A methionine in a loop just ahead of a β-strand is the landmark of this site on a fibronectin type-III domain of human usherin. The binder is a nanobody, and both chains are numbered sequentially, without an antibody numbering scheme.

Target: VPTPSRVRSLNGYSIEVTWDEPVVRGVIEKYILKAYSEDSTRPPRMPSASAEFVNTSNLTGILTGLLPFKNYAVTLTACTLAGCTESSHALNISTPQE

Starting nanobody: QVQLVESGGGSVQAGGSLRLSCAASGSNFRIYDAGWFRQAPGKEREGVAALDVTLGTTYYADSVKGRFTVSLDNAKNTVYLQMNSLKPEDTALYYCAALVFLISDSSVRQGPTYWGQGTQVTVSA

The predicted pose of the binder on its target:
């Protein structure tokens, strides 16, 4: 199960997320970050923005497309050829005013 | 920029059916998440149905399970909501939302969720 470990706001529109390498069988083909505003508390829901990182050994990524002065819950999904697993817990972060 | 245009709303008697469409305009993108939301006068906006293409899952509000079906036609870049057995309490402004990524060679793809302006559905007793 992927586990995001740190999140920080870079500006009012973007955040940087760091995660631990998940223990899996096979090769991680991609990671997906999703940020949900506090207005989207349960399914059915849509993220405010998402980012996909393909064929990478990096354990960090930048998610853009957010709005200033808002609270977000951030989830991480890891995918292998066998399928995708979303993190069980989200990290919370607030974007600054711009 | 991607624009979402809803259509298919209108008035129908209880027990009837409607099919909402949400066409995404633009080129060189794929839809990864899509959903339908609704807001009735004096009520909070609520999620109705959502599709997560990556996880291969669909989600429905309890109030619409078994009656509504969300689907995606990637060839037409169009998201659908089939609404059957409509009830007066389904009356609301229905909004489409979609998460799209531009097709590229980059190892990083990202973008915001786009929202349509809404289409009215009215169900009379």
């Amino acid at each position: 199960v992927p586990t995001p470990s740190r999140v920080r706001s870079l500006n009012g529109y973007s955040i940087e997320v760091t995660w631990d390498e998940p223990v899996v069988r096979g090769v991680i083909e991609k990671y997906i970050l999703k940020a949900y505003s506090e207005d989207s508390t349960r399914p059915p829901r849509m993220p405010s923005a998402s980012a996909e990182f393909v064929n990478t050994s990096n354990l960090t990524g930048i998610l853009t497309g957010l709005l200033p002065f808002k609270n977000y819950a951030v989830t991480l999904t890891a995918c292998t050829l066998a399928g995708c697993t979303e993190s069980s817990h989200a990290l919370n972060i607030s974007t600054p005013q711009e | 920029q991607v624009q979402l245009v809803e259509s298919g709303g209108g008035s129908v008697q209880a027990g009837g059916s409607l099919r909402l469409s949400c066409a995404a305009s633009g080129s060189n993108f794929r839809i990864y998440d899509a959903g339908w939301f609704r807001q009735a006068p004096g009520k909070e906006r609520e999620g109705v149905a959502a599709l997560d293409v990556t996880l291969g899952t669909t989600y429905y509000a309890d109030s619409v399970k078994g009656r509504f079906t969300v689907s995606l036609d990637n060839a037409k870049n169009t998201v659908y909501l089939q609404m059957n057995s409509l009830k007066p309490e389904d009356t609301a402004l229905y909004y489409c939302a979609a998460l799209v990524f531009l097709i590229s060679d980059s190892s990083v793809r990202q973008g915001p969720t786009y929202w349509g302006q809404g289409t009215q559905v009215t169900v009379s007793a």

At the start, the nanobody's framework, CDR1 and CDR3 gather around that methionine, target Met46, while CDR3 runs along the target strand from Ser48 to Val54. All structures and effects described here are computed predictions, judged at the interface, and none is a measurement. Every mutation is in the binder, and each variant is built on and compared with the baseline, the best design up to that point.

## Positions 97 and 109

What do Ala97Pro and Arg109Tyr do together in CDR3? They are expected to reduce affinity. Pro97 rests against target Met46, as alanine does. Tyr109 keeps the backbone hydrogen bond to target Glu52 and lies against Glu52 and Val54, but it cannot form arginine's salt bridge. The lost charge pair may matter, although proline's rigid backbone could also contribute.

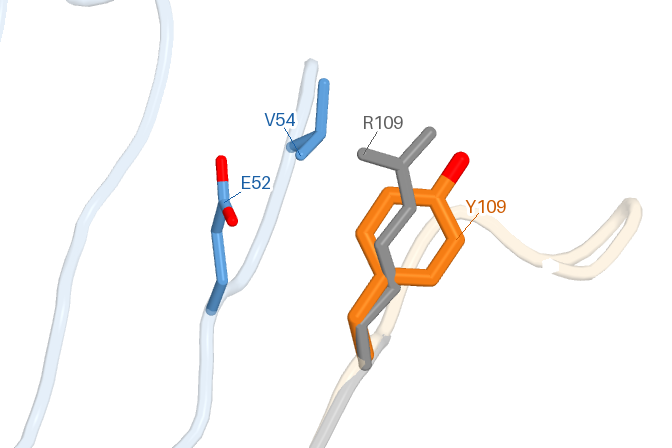
Arg109Tyr beside target Glu52 and Val54, with the old side chain gray, the new one orange and target residues blue. Throughout, dashed lines are the polar contacts of just the one model drawn; the description keeps to bonds found in a majority of the models.

## An amide at 101

How does Phe101Asn fare in CDR3? Predicted affinity is about the same. Phenylalanine covers target Ser50, Ala51 and Glu52, whereas the smaller asparagine hydrogen-bonds to Ser50. On this largely polar surface, that seems an even trade.

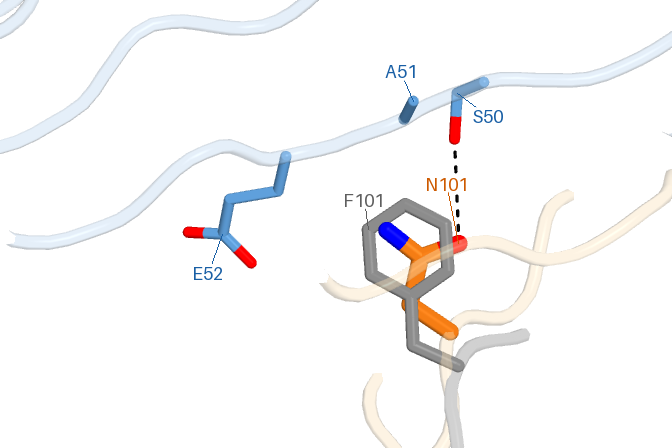
Phe101Asn with target Ser50, Ala51 and Glu52.

## A hydroxyl at 101

What about Phe101Tyr? No real change in affinity is expected. Tyrosine stays against target Ser50 and Glu52 and adds a hydrogen bond to Ser50, but loses contact with Ala51. Adding that bond appears insufficient to shift the balance.

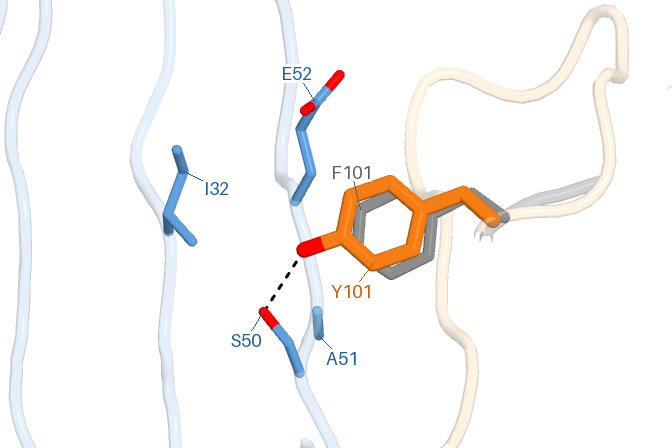
Phe101Tyr with target Ile32, Ser50, Ala51 and Glu52.

## Positions 99 and 113

What follows from Leu99Asn with Thr113Glu, both in CDR3? The pair is expected to leave affinity roughly unchanged. Leucine leans on target Ser50, while asparagine only grazes that stretch. Glu113 gains a salt bridge to target Arg42 and touches Ser48, but gives up threonine's contact with Met46 and its hydrogen bonds to the backbone of Pro47 and Ser48. Gains and losses may cancel.

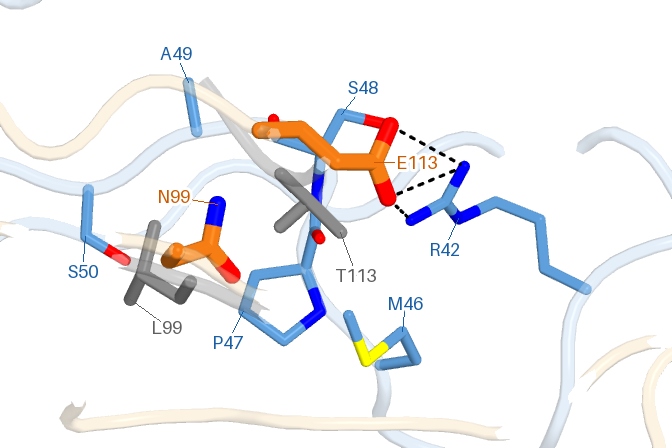
Thr113Glu and Leu99Asn with target Arg42 and the stretch from Met46 to Ser50.

## Positions 50 and 59

How does CDR2 respond to Ala50Tyr and Tyr59Asn? Together they are expected to reduce affinity. Tyr50 keeps alanine's contact with target Pro44 and also reaches Met46, while binder Asp33 loses touch with that methionine. Tyr59 lies against target Pro43 and Pro44, but asparagine meets only Pro44. Aromatic rings suit proline surfaces, so removing one may cost something, as may crowding near Met46.

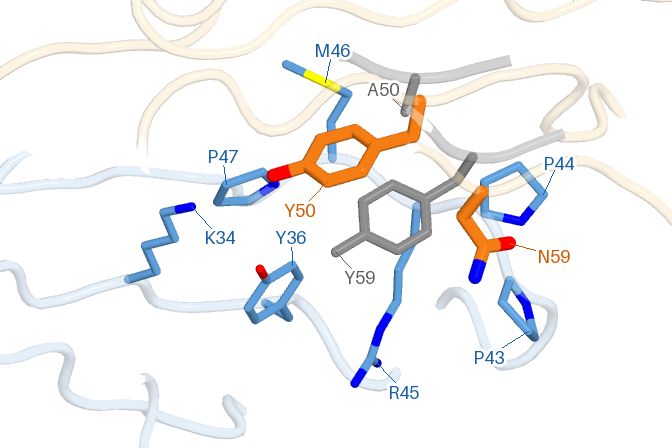
Ala50Tyr and Tyr59Asn beside the target loop from Pro43 to Pro47.

## Positions 108 and 110

What happens with Val108Glu and Gln110Pro in CDR3? Affinity is expected to fall sharply. Valine's hydrophobic contact with target Phe53 gives way to a negative charge near target Glu52. Gln110 touches target Ala51 and hydrogen-bonds to Ile62 and Thr64, whereas proline merely brushes Ser50. Binder Ser107 and Arg109 also lose their backbone bonds to the strand, and Arg109 its salt bridge. This part of CDR3 seems to peel away, and either mutation could be responsible.

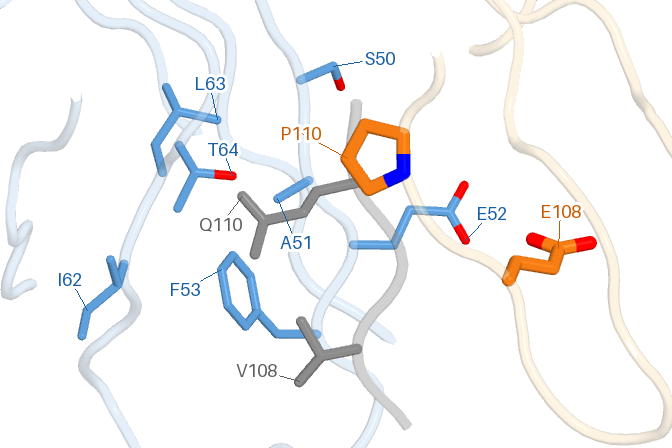
Gln110Pro and Val108Glu with target Ser50 to Phe53 and Ile62 to Thr64.

## Methionine at 99

Does Leu99Met make a difference? Little or none is expected in affinity. Methionine keeps the contact with target Ser50 and extends to Pro47, while binder Thr113 loses its backbone bond to target Ser48. One flexible hydrophobic side chain apparently stands in for another.

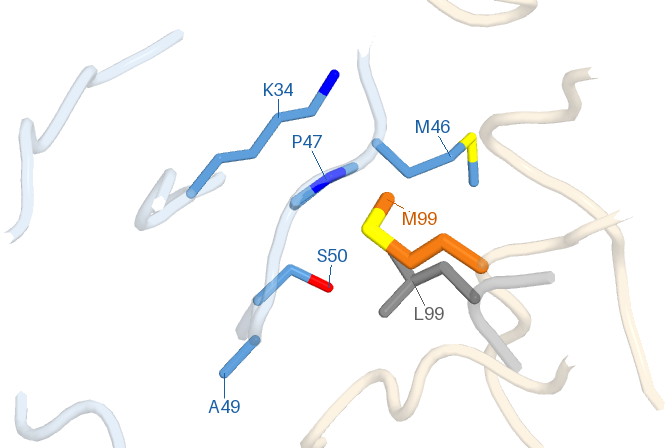
Leu99Met with target Met46, Pro47, Ala49 and Ser50.

## Threonine at 99

And Leu99Thr? Affinity is expected to hold steady. The shorter threonine only skims target Met46, Pro47 and Ser50, so leucine's firmer contact with Ser50 seems to contribute little in this baseline.

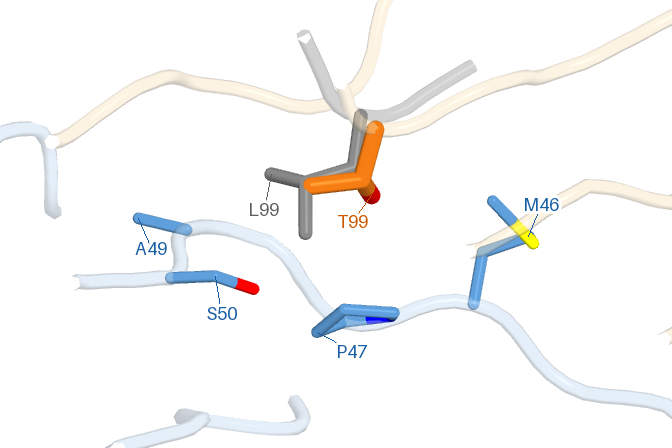
Leu99Thr with target Met46, Pro47, Ala49 and Ser50.

## Positions 54 and 111

What comes of Thr54Leu in CDR2 with Gly111Tyr in CDR3? This variant is expected to reduce affinity. Leu54 touches target Ile32 and Cys84 just as threonine does, and Tyr111 retains glycine's backbone bond to target Ser50. However, binder Phe101 loses contact with target Ser50 and Ala51, and binder Thr113 loses its backbone bond to Ser48. A ring in place of glycine may crowd its neighbors, though it is not tested alone.

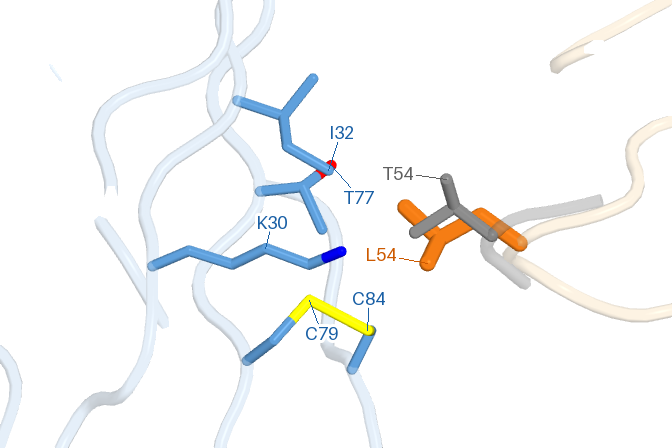
Thr54Leu with target Ile32, Cys79 and Cys84.

## Isoleucine at 54

What does Thr54Ile do? It is expected to leave affinity much as it is. Isoleucine branches like threonine and meets the same target residues, Ile32 and Cys84. Making the side chain more hydrophobic seems to add little at this patch.

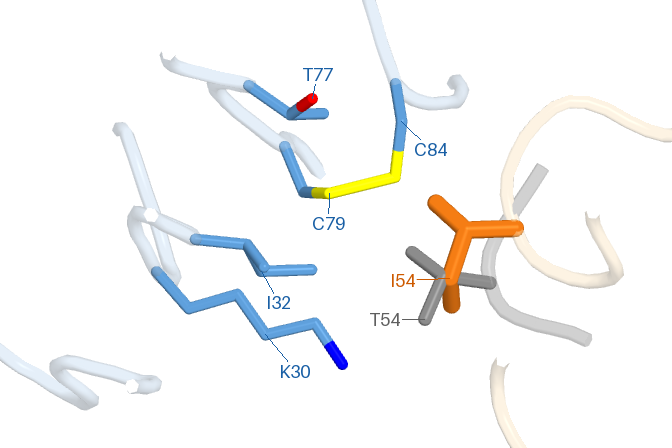
Thr54Ile with target Ile32, Cys79 and Cys84.

## Positions 101 and 107

How do Phe101Lys and Ser107Pro work out in CDR3? They are expected to enhance affinity, and this variant becomes the baseline. Where phenylalanine simply covers the strand, lysine lies against target Ser50, hydrogen-bonds to it and forms a salt bridge with Glu52. Pro107 preserves serine's backbone bond to target Val54 and may stiffen the loop. Binder Leu99 now also reaches target Pro47 and Ala49.

Asparagine and tyrosine at 101 bond to Ser50 without a predicted gain, which makes the positive charge an appealing explanation, but proline's share cannot be separated out.

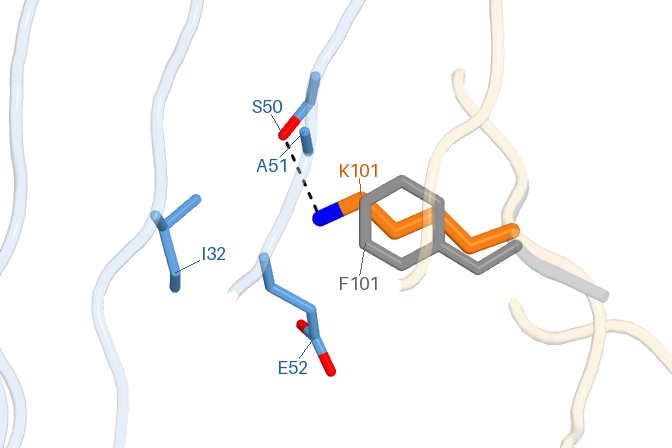
Phe101Lys with target Ile32, Ser50, Ala51 and Glu52.

## Glycine at 54

What is the effect of Thr54Gly? Expected affinity hardly moves. Without a side chain, the position loses target Ile32 and only brushes Cys84. Along with the isoleucine result, this suggests that position 54 carries little of the interface.

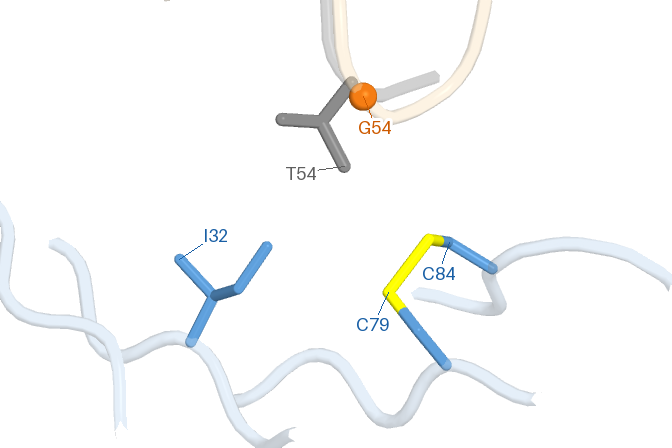
Thr54Gly with target Ile32, Cys79 and Cys84.

## Lysine at 112

What does Pro112Lys bring to CDR3? It is expected to enhance affinity, and it joins Lys101 and Pro107 in the baseline. Both proline and lysine make only glancing contact with target Ser48 and Ala49, and binder Gln110 loses its contact with target Ala51. The contacts do not explain the gain, though a freer backbone next to the strand pairing is one possibility.

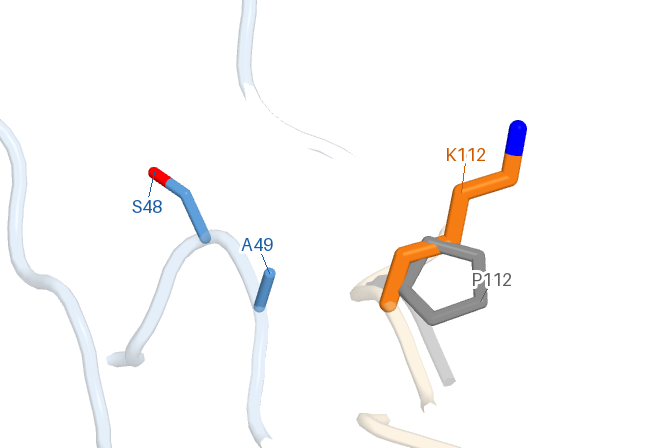
Pro112Lys with target Ser48 and Ala49.

## Positions 33 and 109

What if Asp33Ala in CDR1 accompanies Arg109Tyr? A large reduction in affinity is expected. Ala33 still touches target Met46, but loses aspartate's salt bridge to Lys34 and its contact with Pro47. Tyr109 again keeps the backbone bond and meets target Val54 while giving up the salt bridge to Glu52. Binder Lys101 also loses its hold on target Ser50. Removing charge pairs on both sides of the site is a likely cause, though neither mutation is isolated.

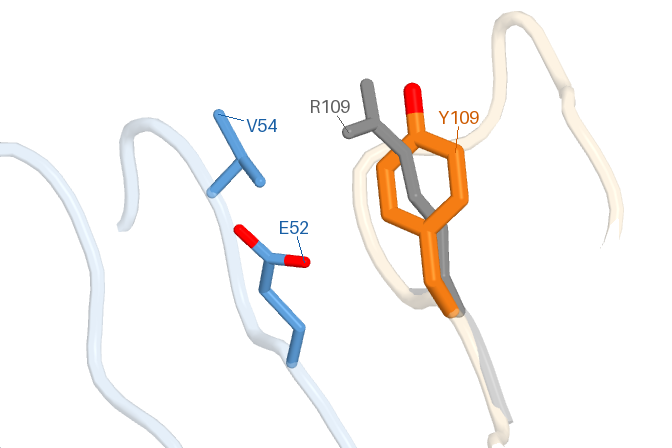
Arg109Tyr with target Glu52 and Val54.

## Aspartate at 32

How does Tyr32Asp fare in CDR1? It is expected to be about neutral for affinity. Tyrosine only grazes target Glu52, and aspartate puts a like charge near it. Glu52 loses its salt bridge with binder Lys101 but gains one with binder Arg30, an exchange that may offset the cost.

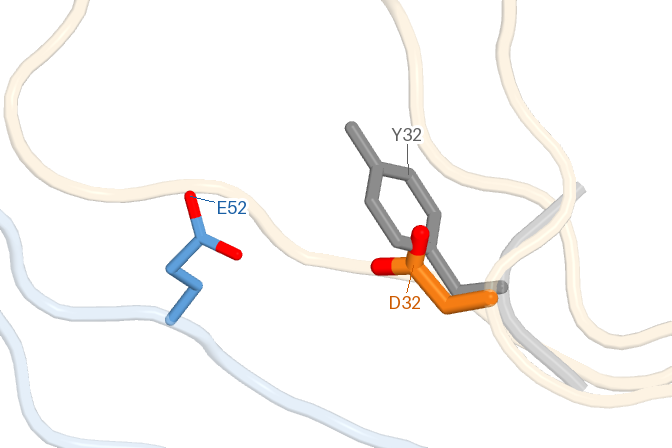
Tyr32Asp with target Glu52.

## Valine at 97

What results from Ala97Val? Affinity is expected to drop. Both side chains touch target Met46, but with valine, binder Phe37 loses target Arg45, binder Tyr59 loses target Pro43, and the salt bridge from binder Lys101 to target Glu52 disappears. Binder Tyr32 gains a hydrogen bond to Glu52, evidently without making up the difference. The extra bulk may nudge the target loop out of place, which would also fit the earlier variant with Pro97.

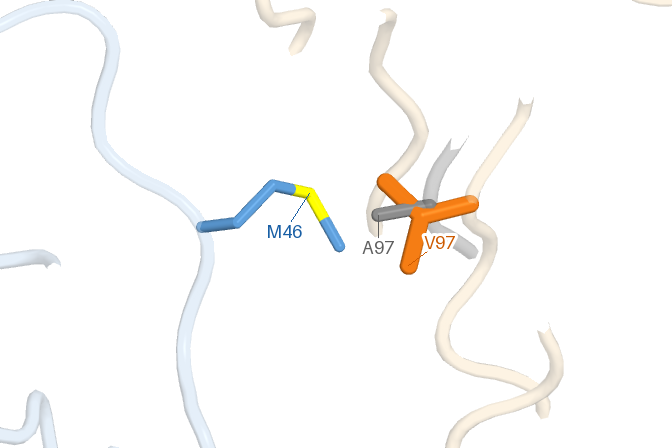
Ala97Val with target Met46.

## Proline at 105

What does Asp105Pro do in CDR3? No appreciable shift in affinity is expected. Neither residue makes lasting contact with the target, and the loop appears to accommodate proline here.

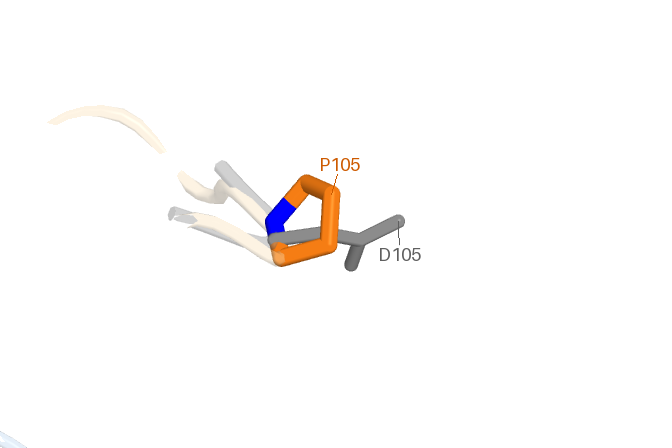
Asp105Pro, with no target residue close enough to be drawn.

## Positions 107 and 111

What happens when Pro107Val is paired with Gly111Phe? They are expected to reduce affinity greatly. Both positions keep their backbone bonds, to target Val54 and Ser50 respectively, and Phe111 adds contact with Ser50, Ala51 and Glu52. Meanwhile, binder Asp33, Thr54 and Leu99 lose target Pro47, Ile32 and Ala49 respectively. As with Tyr111, the ring may disturb the surrounding fit, but losing the proline could matter too.

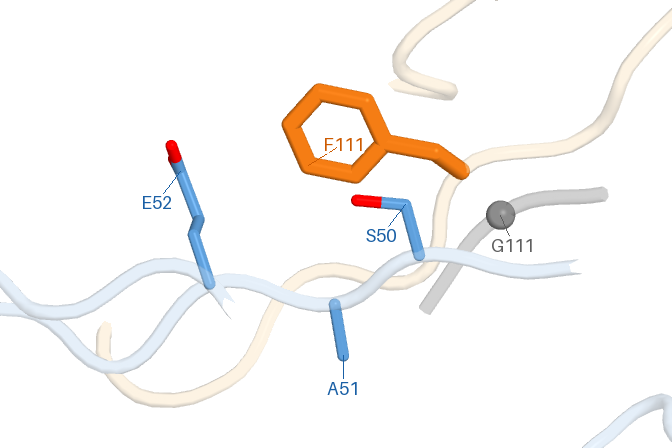
Gly111Phe with target Ser50, Ala51 and Glu52.

## Alanine at 99

What does Leu99Ala do? It is expected to reduce affinity. In this baseline, leucine spans target Pro47, Ala49 and Ser50, while alanine reaches only Pro47. Binder Lys101 loses its hold on target Ser50, and binder Thr113 its backbone bond to Ser48. Methionine and threonine are tolerated in the earlier baseline, so alanine may simply be too small, or leucine may matter more beside Lys101.

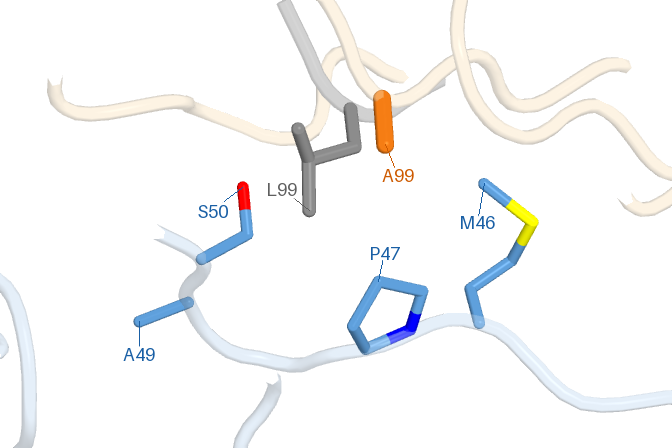
Leu99Ala with target Met46, Pro47, Ala49 and Ser50.

## What this target wants

The best design carries Phe101Lys, Ser107Pro and Pro112Lys. Its interface is predicted with confidence, and it is expected to bind far more strongly than the starting nanobody.

Final nanobody: QVQLVESGGGSVQAGGSLRLSCAASGSNFRIYDAGWFRQAPGKEREGVAALDVTLGTTYYADSVKGRFTVSLDNAKNTVYLQMNSLKPEDTALYYCAALVKLISDSPVRQGKTYWGQGTQVTVSA

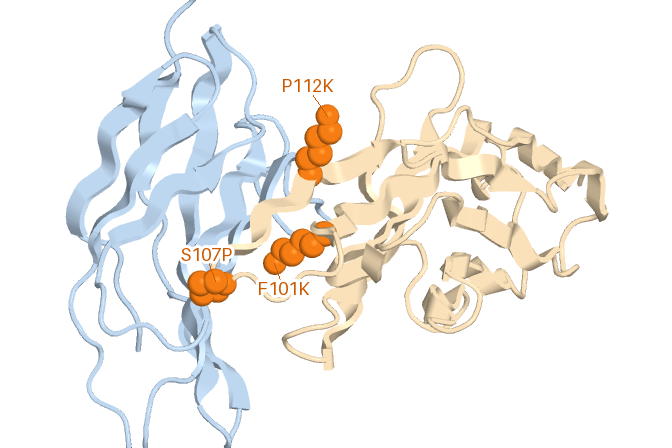
The final complex, with the target pale blue, the binder pale orange and side chains that differ from the start as orange spheres.

The predictions favor a CDR3 that pairs with the target strand through the backbone of binder positions 107, 109, 111 and 113. Along it, they favor hydrophobic Val108 against target Phe53, polar Gln110 bonded to target Ile62 and Thr64, and glycine at 111. Complementary charges flank the site: binder Lys101 and Arg109 face target Glu52, and binder Asp33 and Asp52 face target Lys34. Proline at 107 and lysine at 112 belong to the favored design, for less certain reasons.

Around the target's methionine loop, the predictions favor small Ala97, a side chain larger than alanine at 99, and the existing Ala50 and aromatic Tyr59. Binder positions 32, 54 and 105 tolerate the single mutations tried.

The clearest things to avoid are valine at 97 and alanine at 99. On evidence from paired mutations only, the predictions also disfavor rings at 111, removing the charges at 33 and 109, and an acid at 108 with proline at 110.